# Designing a helical minibinder against UvrY

This site on the gammaproteobacterial response regulator UvrY posed a problem of mixed chemistry. Methionines, alanines and branched aliphatic residues formed a nonpolar surface, interrupted by charged side chains and a loop with exposed backbone groups. A binder had to cover the nonpolar parts while providing partners for any polar groups it took out of water.

Target sequence: MNKQRTTILLIDDHAILREGYQQLLESAGFEVIGQSGNAEDGYQAFIALQPKVCIIDLTMPGTGGLECVRRICNRDKDARILVCSMHEETTLAMRALELGAMGYITKSCSSDVLIEAVKAVAEKRHYLGAEVARSIAMEKLIKTDQKIDSLSHQEFAVFRMVAEGMSIEEISKSLTLAPKTVSNYKTNMMRKLGTTKLADIIFLAQKIGLIHPPNNQ

Starting binder sequence: SKNSQRIISVGRDLILAYADNKSSGNGGILDAAKELLKLLKEKPEKDRSKYQRKVISLLKKIIKDSDDPKKIKEYASNLAVILILAIIEEN

Predicted structure:
């Protein structure tokens, strides 16, 4: 009966949360075959372990969870990704779904919702947590435009990395793009956002939950 | 167009009914599903996008299995993502 258990890779920078998810998922009959504390190790673990489902946190530092989703989905068009994020931020949820995530839930969800979401994604069905669904319907489906929504995938990745203080050279290496290409994306991103001020870019990224505010507050 | 705006509005109603649904509240999902299916069928089949075909398939399942609240919620959760993706593609 359990010979073909669904295998799971957890990619999240919160070690205590990963342990809690592993205990919960294994008690529900899933098999957690790996854990990674950052996006880069998570991508390598995906290649090495070939899990049936990846559970990915978006708010990891560095290249971030959205880039991890993009890389996995580009590598494997049949990848089954469940995003589990701290907040029901509508911009992040819509970007993750657009990149190919099959499900999106919040970390505040019940254990039953987590289990339902993993089961749905493992069966190649989409899953959207009710709180996230409500937020998207209320905020995005009432004809409200946001400048951030106009960013392309690469412009959004550059937006995050600039907000984290990365140089063009660092971004170039991280995205495997020529420095001139990164500079062009940065220029287009700033034009679409209507600002060239780093402080504004950091504020916008914090507002949507993409990066964390400084902890000394 | 007016029809595109009405499709988005009814799609939003369906997503809200899913999001606000308790186990006894599937009537809102079903009503929105019937309306949305009617609007989408006004297009010839050859003019339908990949997402529109998937949406129509799931709406038909919601209507067919209308006496099974668990299946309706499962279909509606799947449908909510596909509706969002369809709206992103058009914008």
């Amino acid at each position: 009966m359990n010979k073909q258990r669904t295998t799971i890779l957890l990619i999240d920078d919160h070690a205590i949360l990963r342990e809690g998810y592993q205990q919960l998922l294994e008690s529900a009959g899933f098999e957690v075959i790996g854990q990674s504390g950052n996006a880069e190790d998570g991508y390598q673990a995906f290649i090495a372990l070939q899990p049936k489902v990846c559970i990915i946190d978006l708010t990891m530092p560095g290249t971030g969870g959205l880039e991890c989703v993009r890389r996995i989905c580009n590598r494997d068009k049949d990848a089954r990704i469940l995003v589990c994020s701290m907040h029901e931020e509508t911009t992040l949820a819509m970007r993750a779904l657009e990149l190919g995530a099959m499900g999106y839930i919040t970390k505040s969800c019940s254990s039953d919702v987590l289990i339902e979401a993993v089961k749905a994604v493992a069966e190649k069905r989409h899953y959207l947590g009710a709180e996230v669904a409500r937020s998207i319907a209320m905020e995005k489906l009432i004809k409200t435009d946001q400048k951030i929504d106009s960013l392309s995938h690469q412009e959004f990745a550059v937006f995050r990395m600039v907000a984290e203080g990365m140089s063009i050279e660092e971004i170039s290496k991280s995205l495997t793009l020529a420095p001139k290409t990164v500079s062009n994306y940065k220029t287009n991103m700033m034009r679409k956002l209507g600002t060239t001020k780093l402080a504004d870019i950091i504020f916008l990224a914090q507002k949507i939950g993409l990066i964390h505010p400084p902890n000394n507050q | 167009s007016k029809n595109s705006q009405r499709i988005i509005s009814v799609g939003r109603d369906l997503i809200l009914a899913y999001a606000d649904n308790k186990s006894s509240g599937n009537g809102g999902i079903l009503d929105a599903a019937k309306e949305l299916l009617k609007l989408l069928k006004e297009k010839p089949e050859k003019d339908r996008s990949k997402y529109q075909r998937k949406v129509i398939s799931l709406l038909k399942k919601i209507i067919k299995d209308s006496d099974d609240p668990k299946k309706i919620k499962e279909y509606a959760s799947n449908l909510a993502v596909i509706l969002i993706l369809a709206i992103i593609e058009e914008n």

All structures and binding effects described here came from computation, and none was measured.

The binder had 91 residues, so every residue numbered higher belongs to UvrY. Binder helix 1 lay along the target segment from Ala133 to Ile142. Helix 4 met the target loop around His126 and Leu128, then continued over Met94, Leu97 and Glu98. Each candidate was made from the working design, the best one so far, and compared with it.

## Helix 2 and the Leu141 patch

Ala32Leu was predicted to be beneficial and was carried forward. Neither side chain at this helix 2 position made a persistent contact with UvrY, so the interface did not explain the gain. Leucine may have improved packing within the binder.

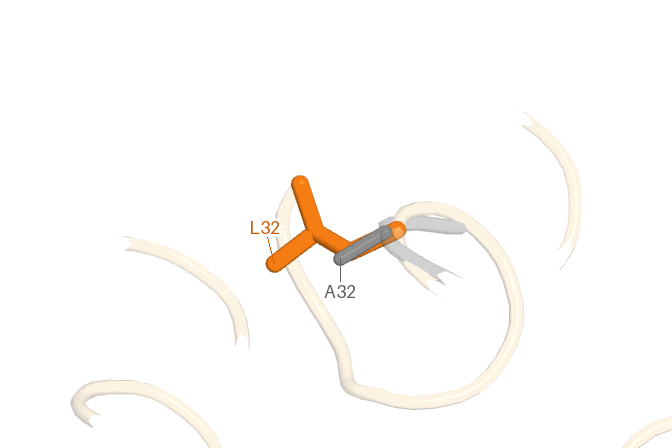
Ala32Leu, with the old binder laid onto the new pose and no target residue near enough to draw; close-ups show old side chains in gray, new ones in orange and target residues in blue. These views use one predicted model apiece and draw its polar contacts as dashes; the text counts only contacts that most of the models share.

Arg12Pro, in helix 1, was predicted to diminish binding and was dropped. Arginine had rested against target Ala137 and Leu141, whereas proline met Lys140 and Leu141. Besides losing Ala137, proline probably strained the helix, since it has no backbone NH to donate.

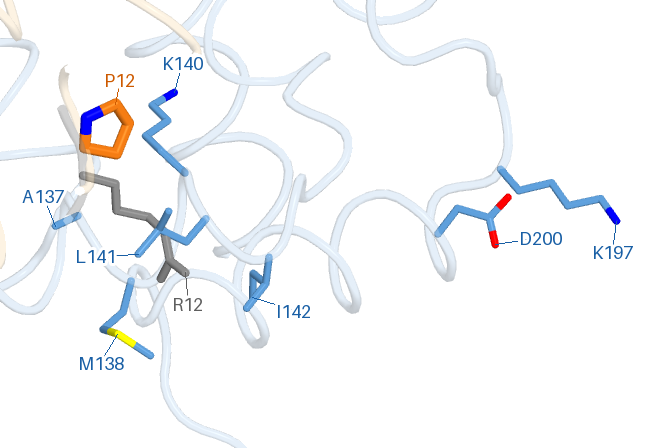
Arg12Pro beside target residues including Ala137, Lys140, Leu141 and Ile142.

## Helix 4 and the His126 loop

The candidate Ile82Thr + Ile84Trp was predicted to bind worse. Threonine only grazed target His126, against which isoleucine had packed. Tryptophan traded Ile136 for Met94, Lys140 and Leu141, while binder Leu85, Ile87 and Ile88 lost their respective contacts with Leu97, Leu141 and Met94. The bulky ring may have displaced its neighbours, although neither mutation was tested alone.

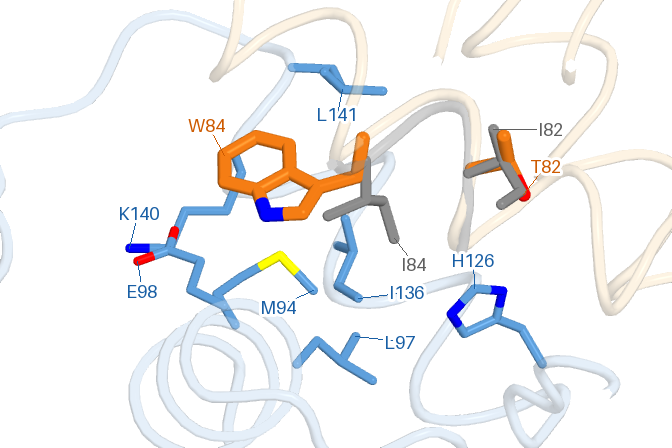
Ile82Thr + Ile84Trp with target residues including Met94, His126, Ile136 and Leu141.

Lys73Arg + Asn78Asp was predicted to be neutral, leaving the working design unchanged. Arginine brushed target Ala130, where lysine had made no lasting contact. Aspartate kept asparagine's packing against Arg125 and His126 and its hydrogen bonds to the His126 backbone and side chain, consistent with their similar shapes.

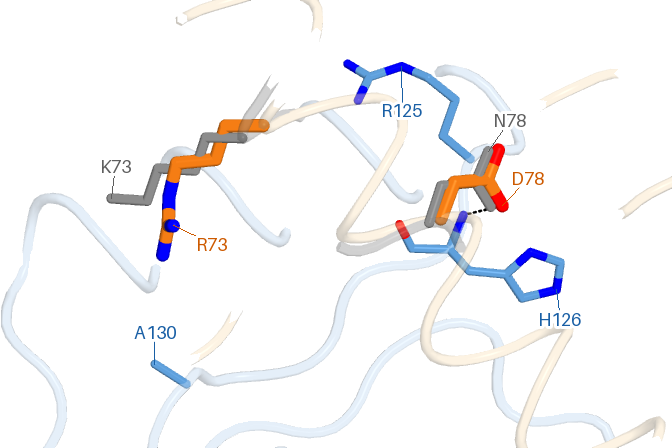
Lys73Arg + Asn78Asp with target Arg125, His126 and Ala130.

Ser77Arg was predicted to be deleterious. The small serine had formed a hydrogen bond to the backbone of target Leu128. Arginine instead lay against Tyr127 and brought its positive charge near Arg125, while binder Asn78 stopped packing against His126. The lost bond and charge repulsion plausibly outweighed the new contact.

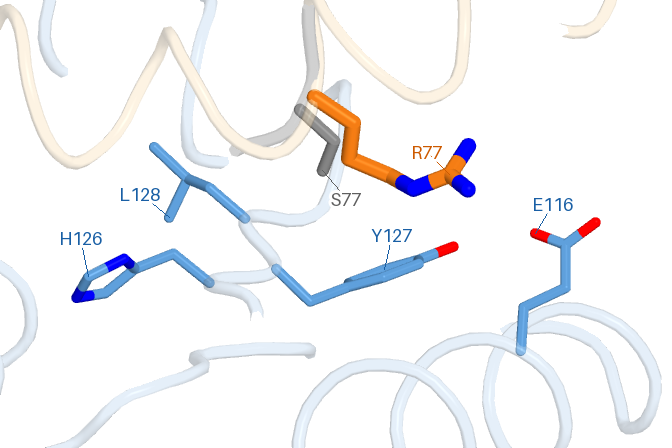
Ser77Arg with target Glu116, His126, Tyr127 and Leu128.

Ile29Val + Ile82Asn was predicted to boost binding, and both mutations joined Leu32 in the working design. Position 29, in helix 2, had no persistent target contact before or after. At position 82, a hydrogen bond to target His126 replaced nonpolar packing, and elsewhere binder Ile8 gained contact with Leu141. An amide suits the polar nitrogens of histidine, which offered a likely explanation, but the two mutations could not be credited separately.

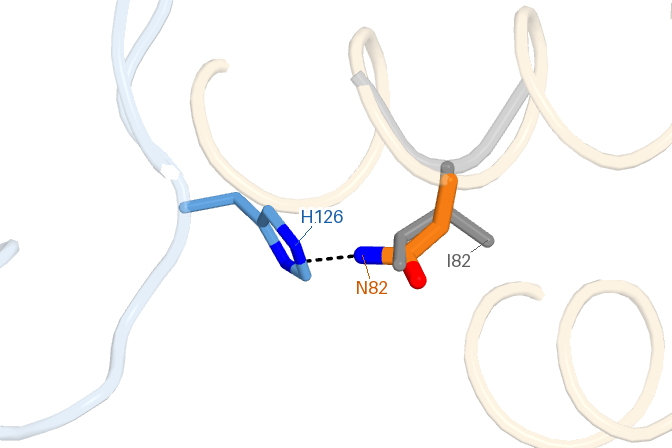
Ile82Asn beside target His126.

## The nonpolar face of helix 1

With Ile8Val + Leu16Lys, the binder was predicted to bind far worse. The shorter valine hardly reached target Leu141. Leu16 had nestled against Arg134, Ala137 and Met138, whereas lysine only skimmed Ala137, and binder Asn78 also lost contact with Arg125. A positive charge probably suited this largely nonpolar patch beside an arginine poorly, though either mutation could have contributed.

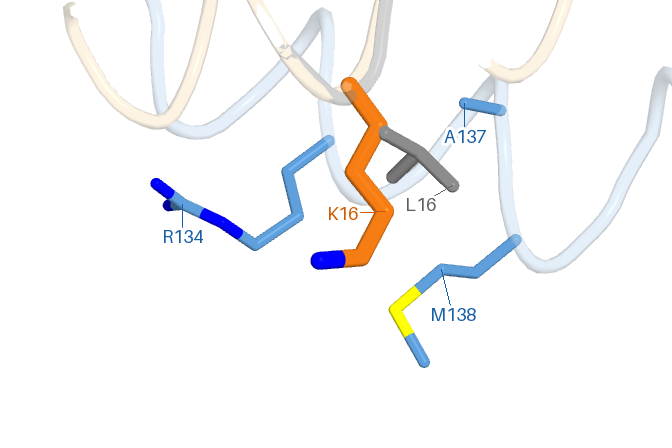
Leu16Lys with target Arg134, Ala137 and Met138.

## Around the target loop from Arg125 to Leu128

Leu40Val + Asn78Asp left predicted binding about the same and was not kept. Neither residue at position 40, in helix 2, engaged the target consistently. Aspartate again preserved the contacts with Arg125 and His126, and a new contact between binder Val81 and target Leu128 brought no evident benefit.

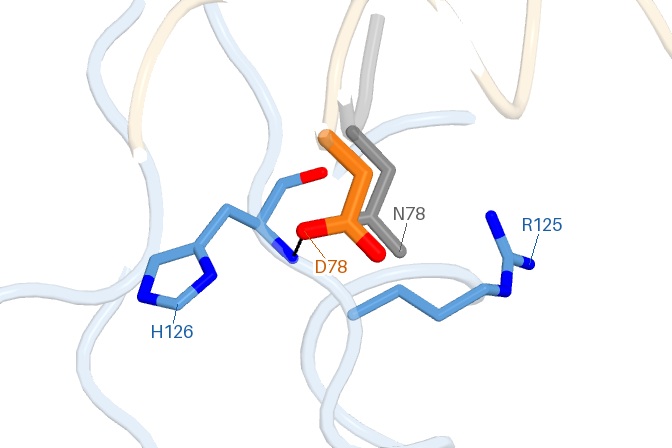
Asn78Asp beside target Arg125 and His126.

For Asn78Asp + Val81Ala, the prediction was also neutral. Aspartate retained its packing and the hydrogen bond to the His126 backbone, but lost the bond to the side chain. Alanine still touched His126 but no longer reached Leu97. Binder Leu85 gained contact with His126, perhaps offsetting these losses.

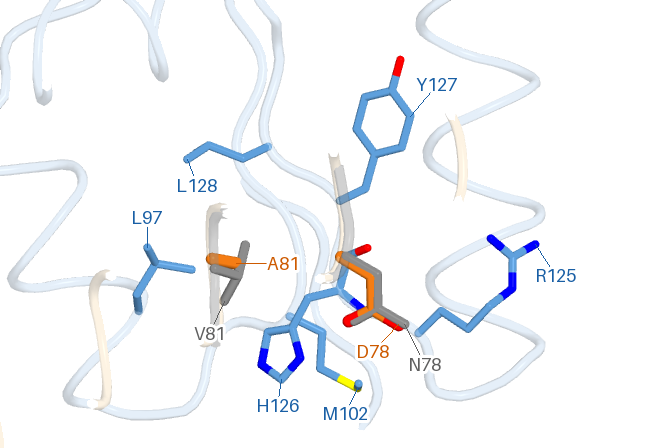
Asn78Asp + Val81Ala with target residues including Leu97, Arg125 and His126.

Ile15Trp + Ser77Asp was predicted to be strongly deleterious. Ile15, in helix 1, had fitted against target Ala133 and Ala137, and Ser77 had bonded to the Leu128 backbone. The candidate could not be placed reliably on UvrY, so its new contacts were unknown. Crowding by tryptophan or an unsatisfied charge on aspartate were possible causes, neither established.

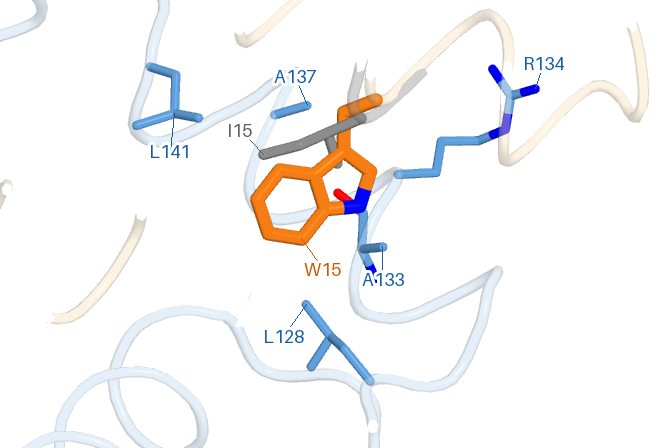
Ile15Trp laid onto the earlier design's pose, with target residues including Ala133, Arg134 and Ala137.

Leu59Ser + Asn78Ser made little difference to predicted binding. Position 59, in helix 3, had no stable target contact in either form. Ser78 gave up asparagine's hydrogen bonds and packing, keeping only a glancing contact with His126. This suggested that Asn78 contributed less than its many interactions implied.

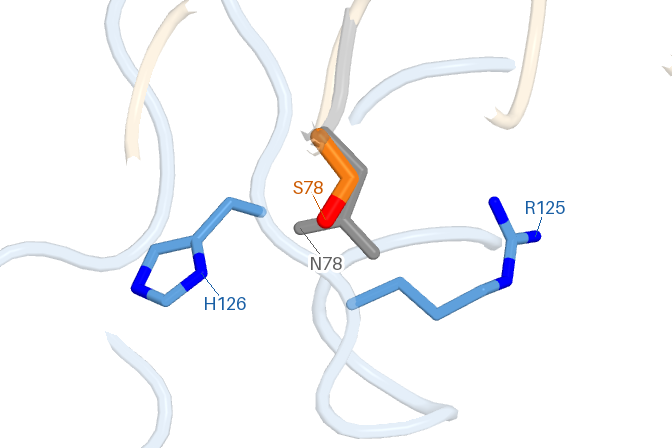
Asn78Ser beside target Arg125 and His126.

Val81Ala alone was predicted to be neutral, and valine stayed. Alanine again kept target His126 and lost Leu97. Binder Leu85 picked up His126 and Tyr18 picked up Ala130, while Asn78 lost its bond to the His126 side chain. The interface seemed able to adjust around a smaller residue here.

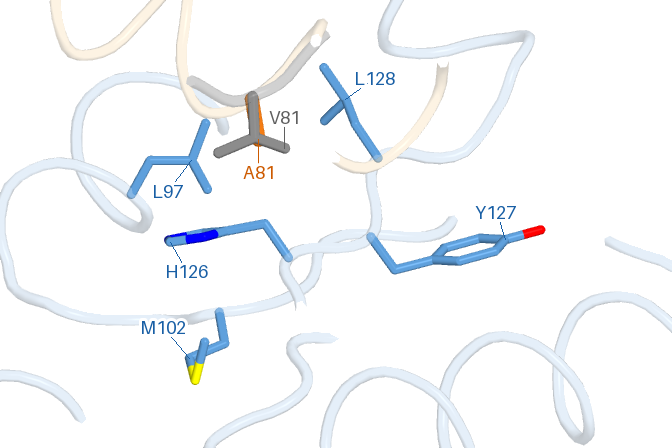
Val81Ala with target residues including Leu97, His126 and Leu128.

## Helix 1 along the target from Leu128 to Ile142

Ala19Leu was predicted to diminish binding sharply. Alanine had sat against target Ala130 and Arg134, and leucine added Ala133. However, binder Leu16 lost Arg134, and Tyr18 lost both Ala133 and its hydrogen bond to the Leu128 backbone. The larger side chain apparently wedged a close fit apart. New salt bridges, from binder Lys73 to Glu116 and from Glu74 to Arg125, did not compensate.

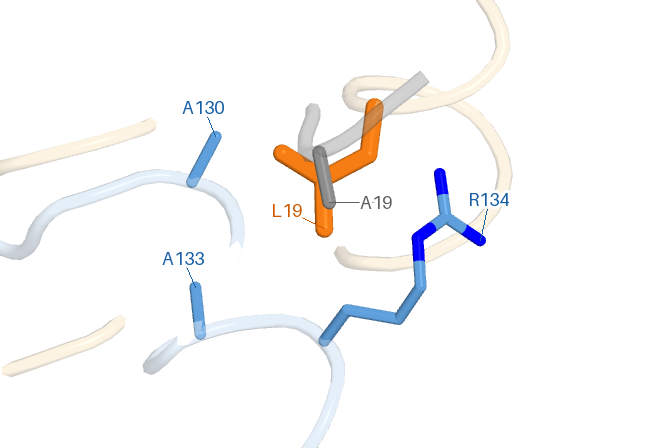
Ala19Leu with target Ala130, Ala133 and Arg134.

The Tyr18Ile candidate was predicted to bind much worse. Tyrosine had lain against target Ala133 and bonded to the Leu128 backbone, but isoleucine, shorter and without a hydroxyl, held no lasting target contact. Binder Ser77 also lost its bond to Leu128, and Asn78 its packing on the loop, although Glu74 gained Arg125 and Val81 gained Leu128. Tyrosine therefore seemed to help seat both helices.

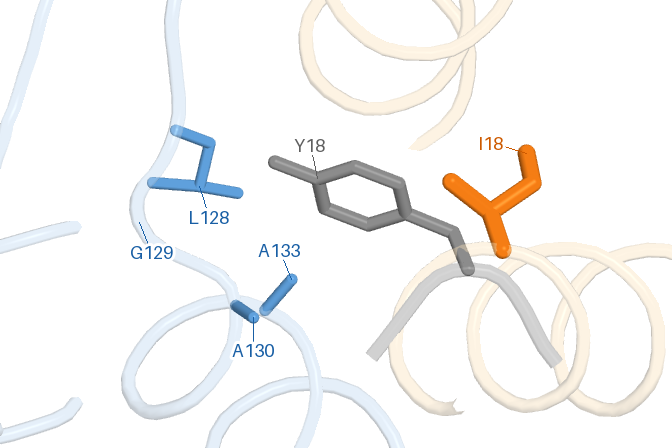
Tyr18Ile with target Leu128, Gly129, Ala130 and Ala133.

Arg12Leu was predicted to be deleterious. Leucine kept target Ala137 and Leu141 and added Lys140, but lost Ile142 and arginine's hydrogen bond to the Ala137 backbone. Binder Ile8 also parted from Leu141, and Asn78 from Arg125. Since leucine favors helices, strain alone was unlikely to explain both outcomes at position 12; arginine's reach and polar tip probably mattered.

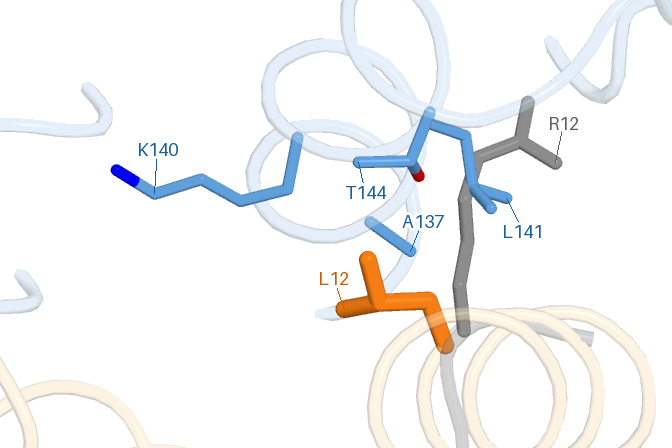
Arg12Leu, with the old binder laid onto the new pose, near target Ala137, Lys140, Leu141 and Thr144.

## The partners of His126

On its own, Asn78Asp was predicted to be neutral and was not adopted. Its packing against target Arg125 and His126 and its hydrogen bonds to His126 persisted, though binder Ile8 lost Leu141. A negative charge near Arg125 thus offered no apparent advantage.

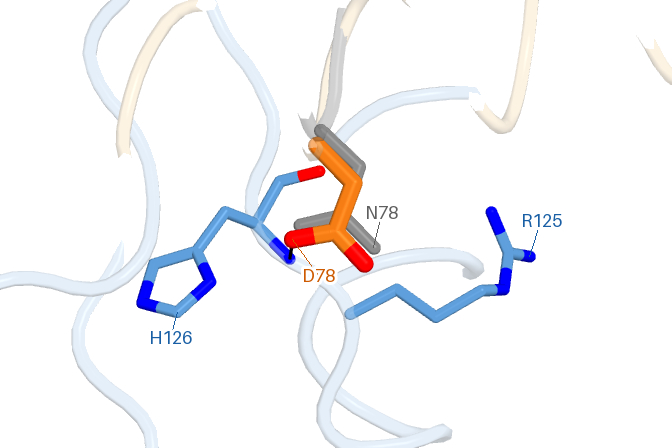
Asn78Asp with target Arg125 and His126.

Gly27Ser + Asn82Ile was predicted to diminish binding greatly. Restoring isoleucine exchanged the hydrogen bond to target His126 for packing, while binder Ile8 lost Leu141 and Val81 gained Leu128. This fitted a useful role for Asn82 without isolating it. Position 27 made no persistent target contact either way, but replacing a loop glycine could have restricted the binder's backbone.

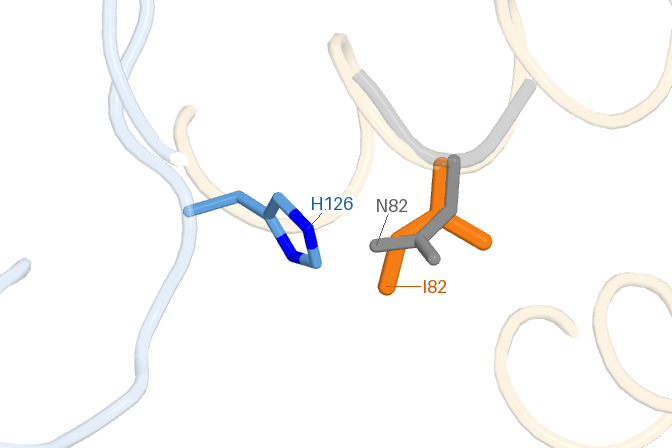
Asn82Ile beside target His126.

## The whole interface

The best design carried Ile29Val + Ala32Leu + Ile82Asn. It was predicted to bind better than the start, and its interface was modelled with confidence.

Final binder sequence: SKNSQRIISVGRDLILAYADNKSSGNGGVLDLAKELLKLLKEKPEKDRSKYQRKVISLLKKIIKDSDDPKKIKEYASNLAVNLILAIIEEN

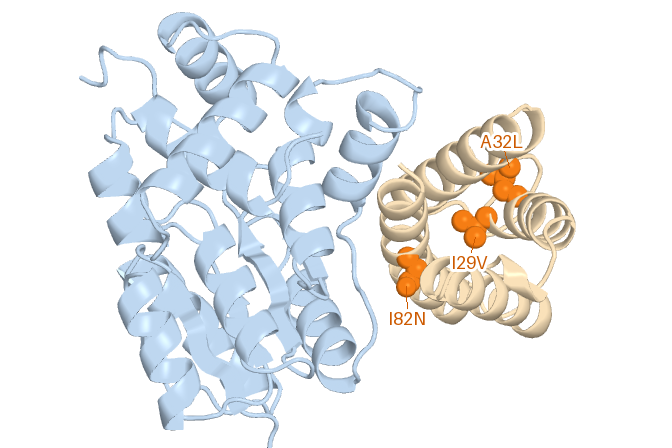
The final complex, with UvrY in pale blue, the binder in pale orange and side chains that differ from the start as orange spheres.

On binder helix 1, the predictions favored tyrosine at 18 to reach the target's Leu128 backbone, a small alanine at 19, and arginine at 12 to bond with the Ala137 backbone. They also favored keeping aliphatic Ile8, Ile15 and Leu16, although that evidence came from paired mutations. Binder Asp20 formed a salt bridge with Arg134 but was never varied.

On helix 4, the predictions favored a small hydrogen-bonding serine at 77 and, less certainly, an amide at 82 facing His126. Binder Ile84, Leu85 and Ile88 covered the nonpolar surface around Met94 and Leu97. Position 78 accepted asparagine, aspartate or serine, and position 81 valine or alanine.

The predictions disfavored proline or leucine at 12, isoleucine at 18, added bulk at 19 and arginine at 77. Paired mutations also cast doubt on tryptophan at 15 or 84, lysine at 16 and aspartate at 77. Overall, they favored a close fit that preserved hydrogen bonds to the target backbone at Leu128 and Ala137, even over alternatives that added contacts elsewhere.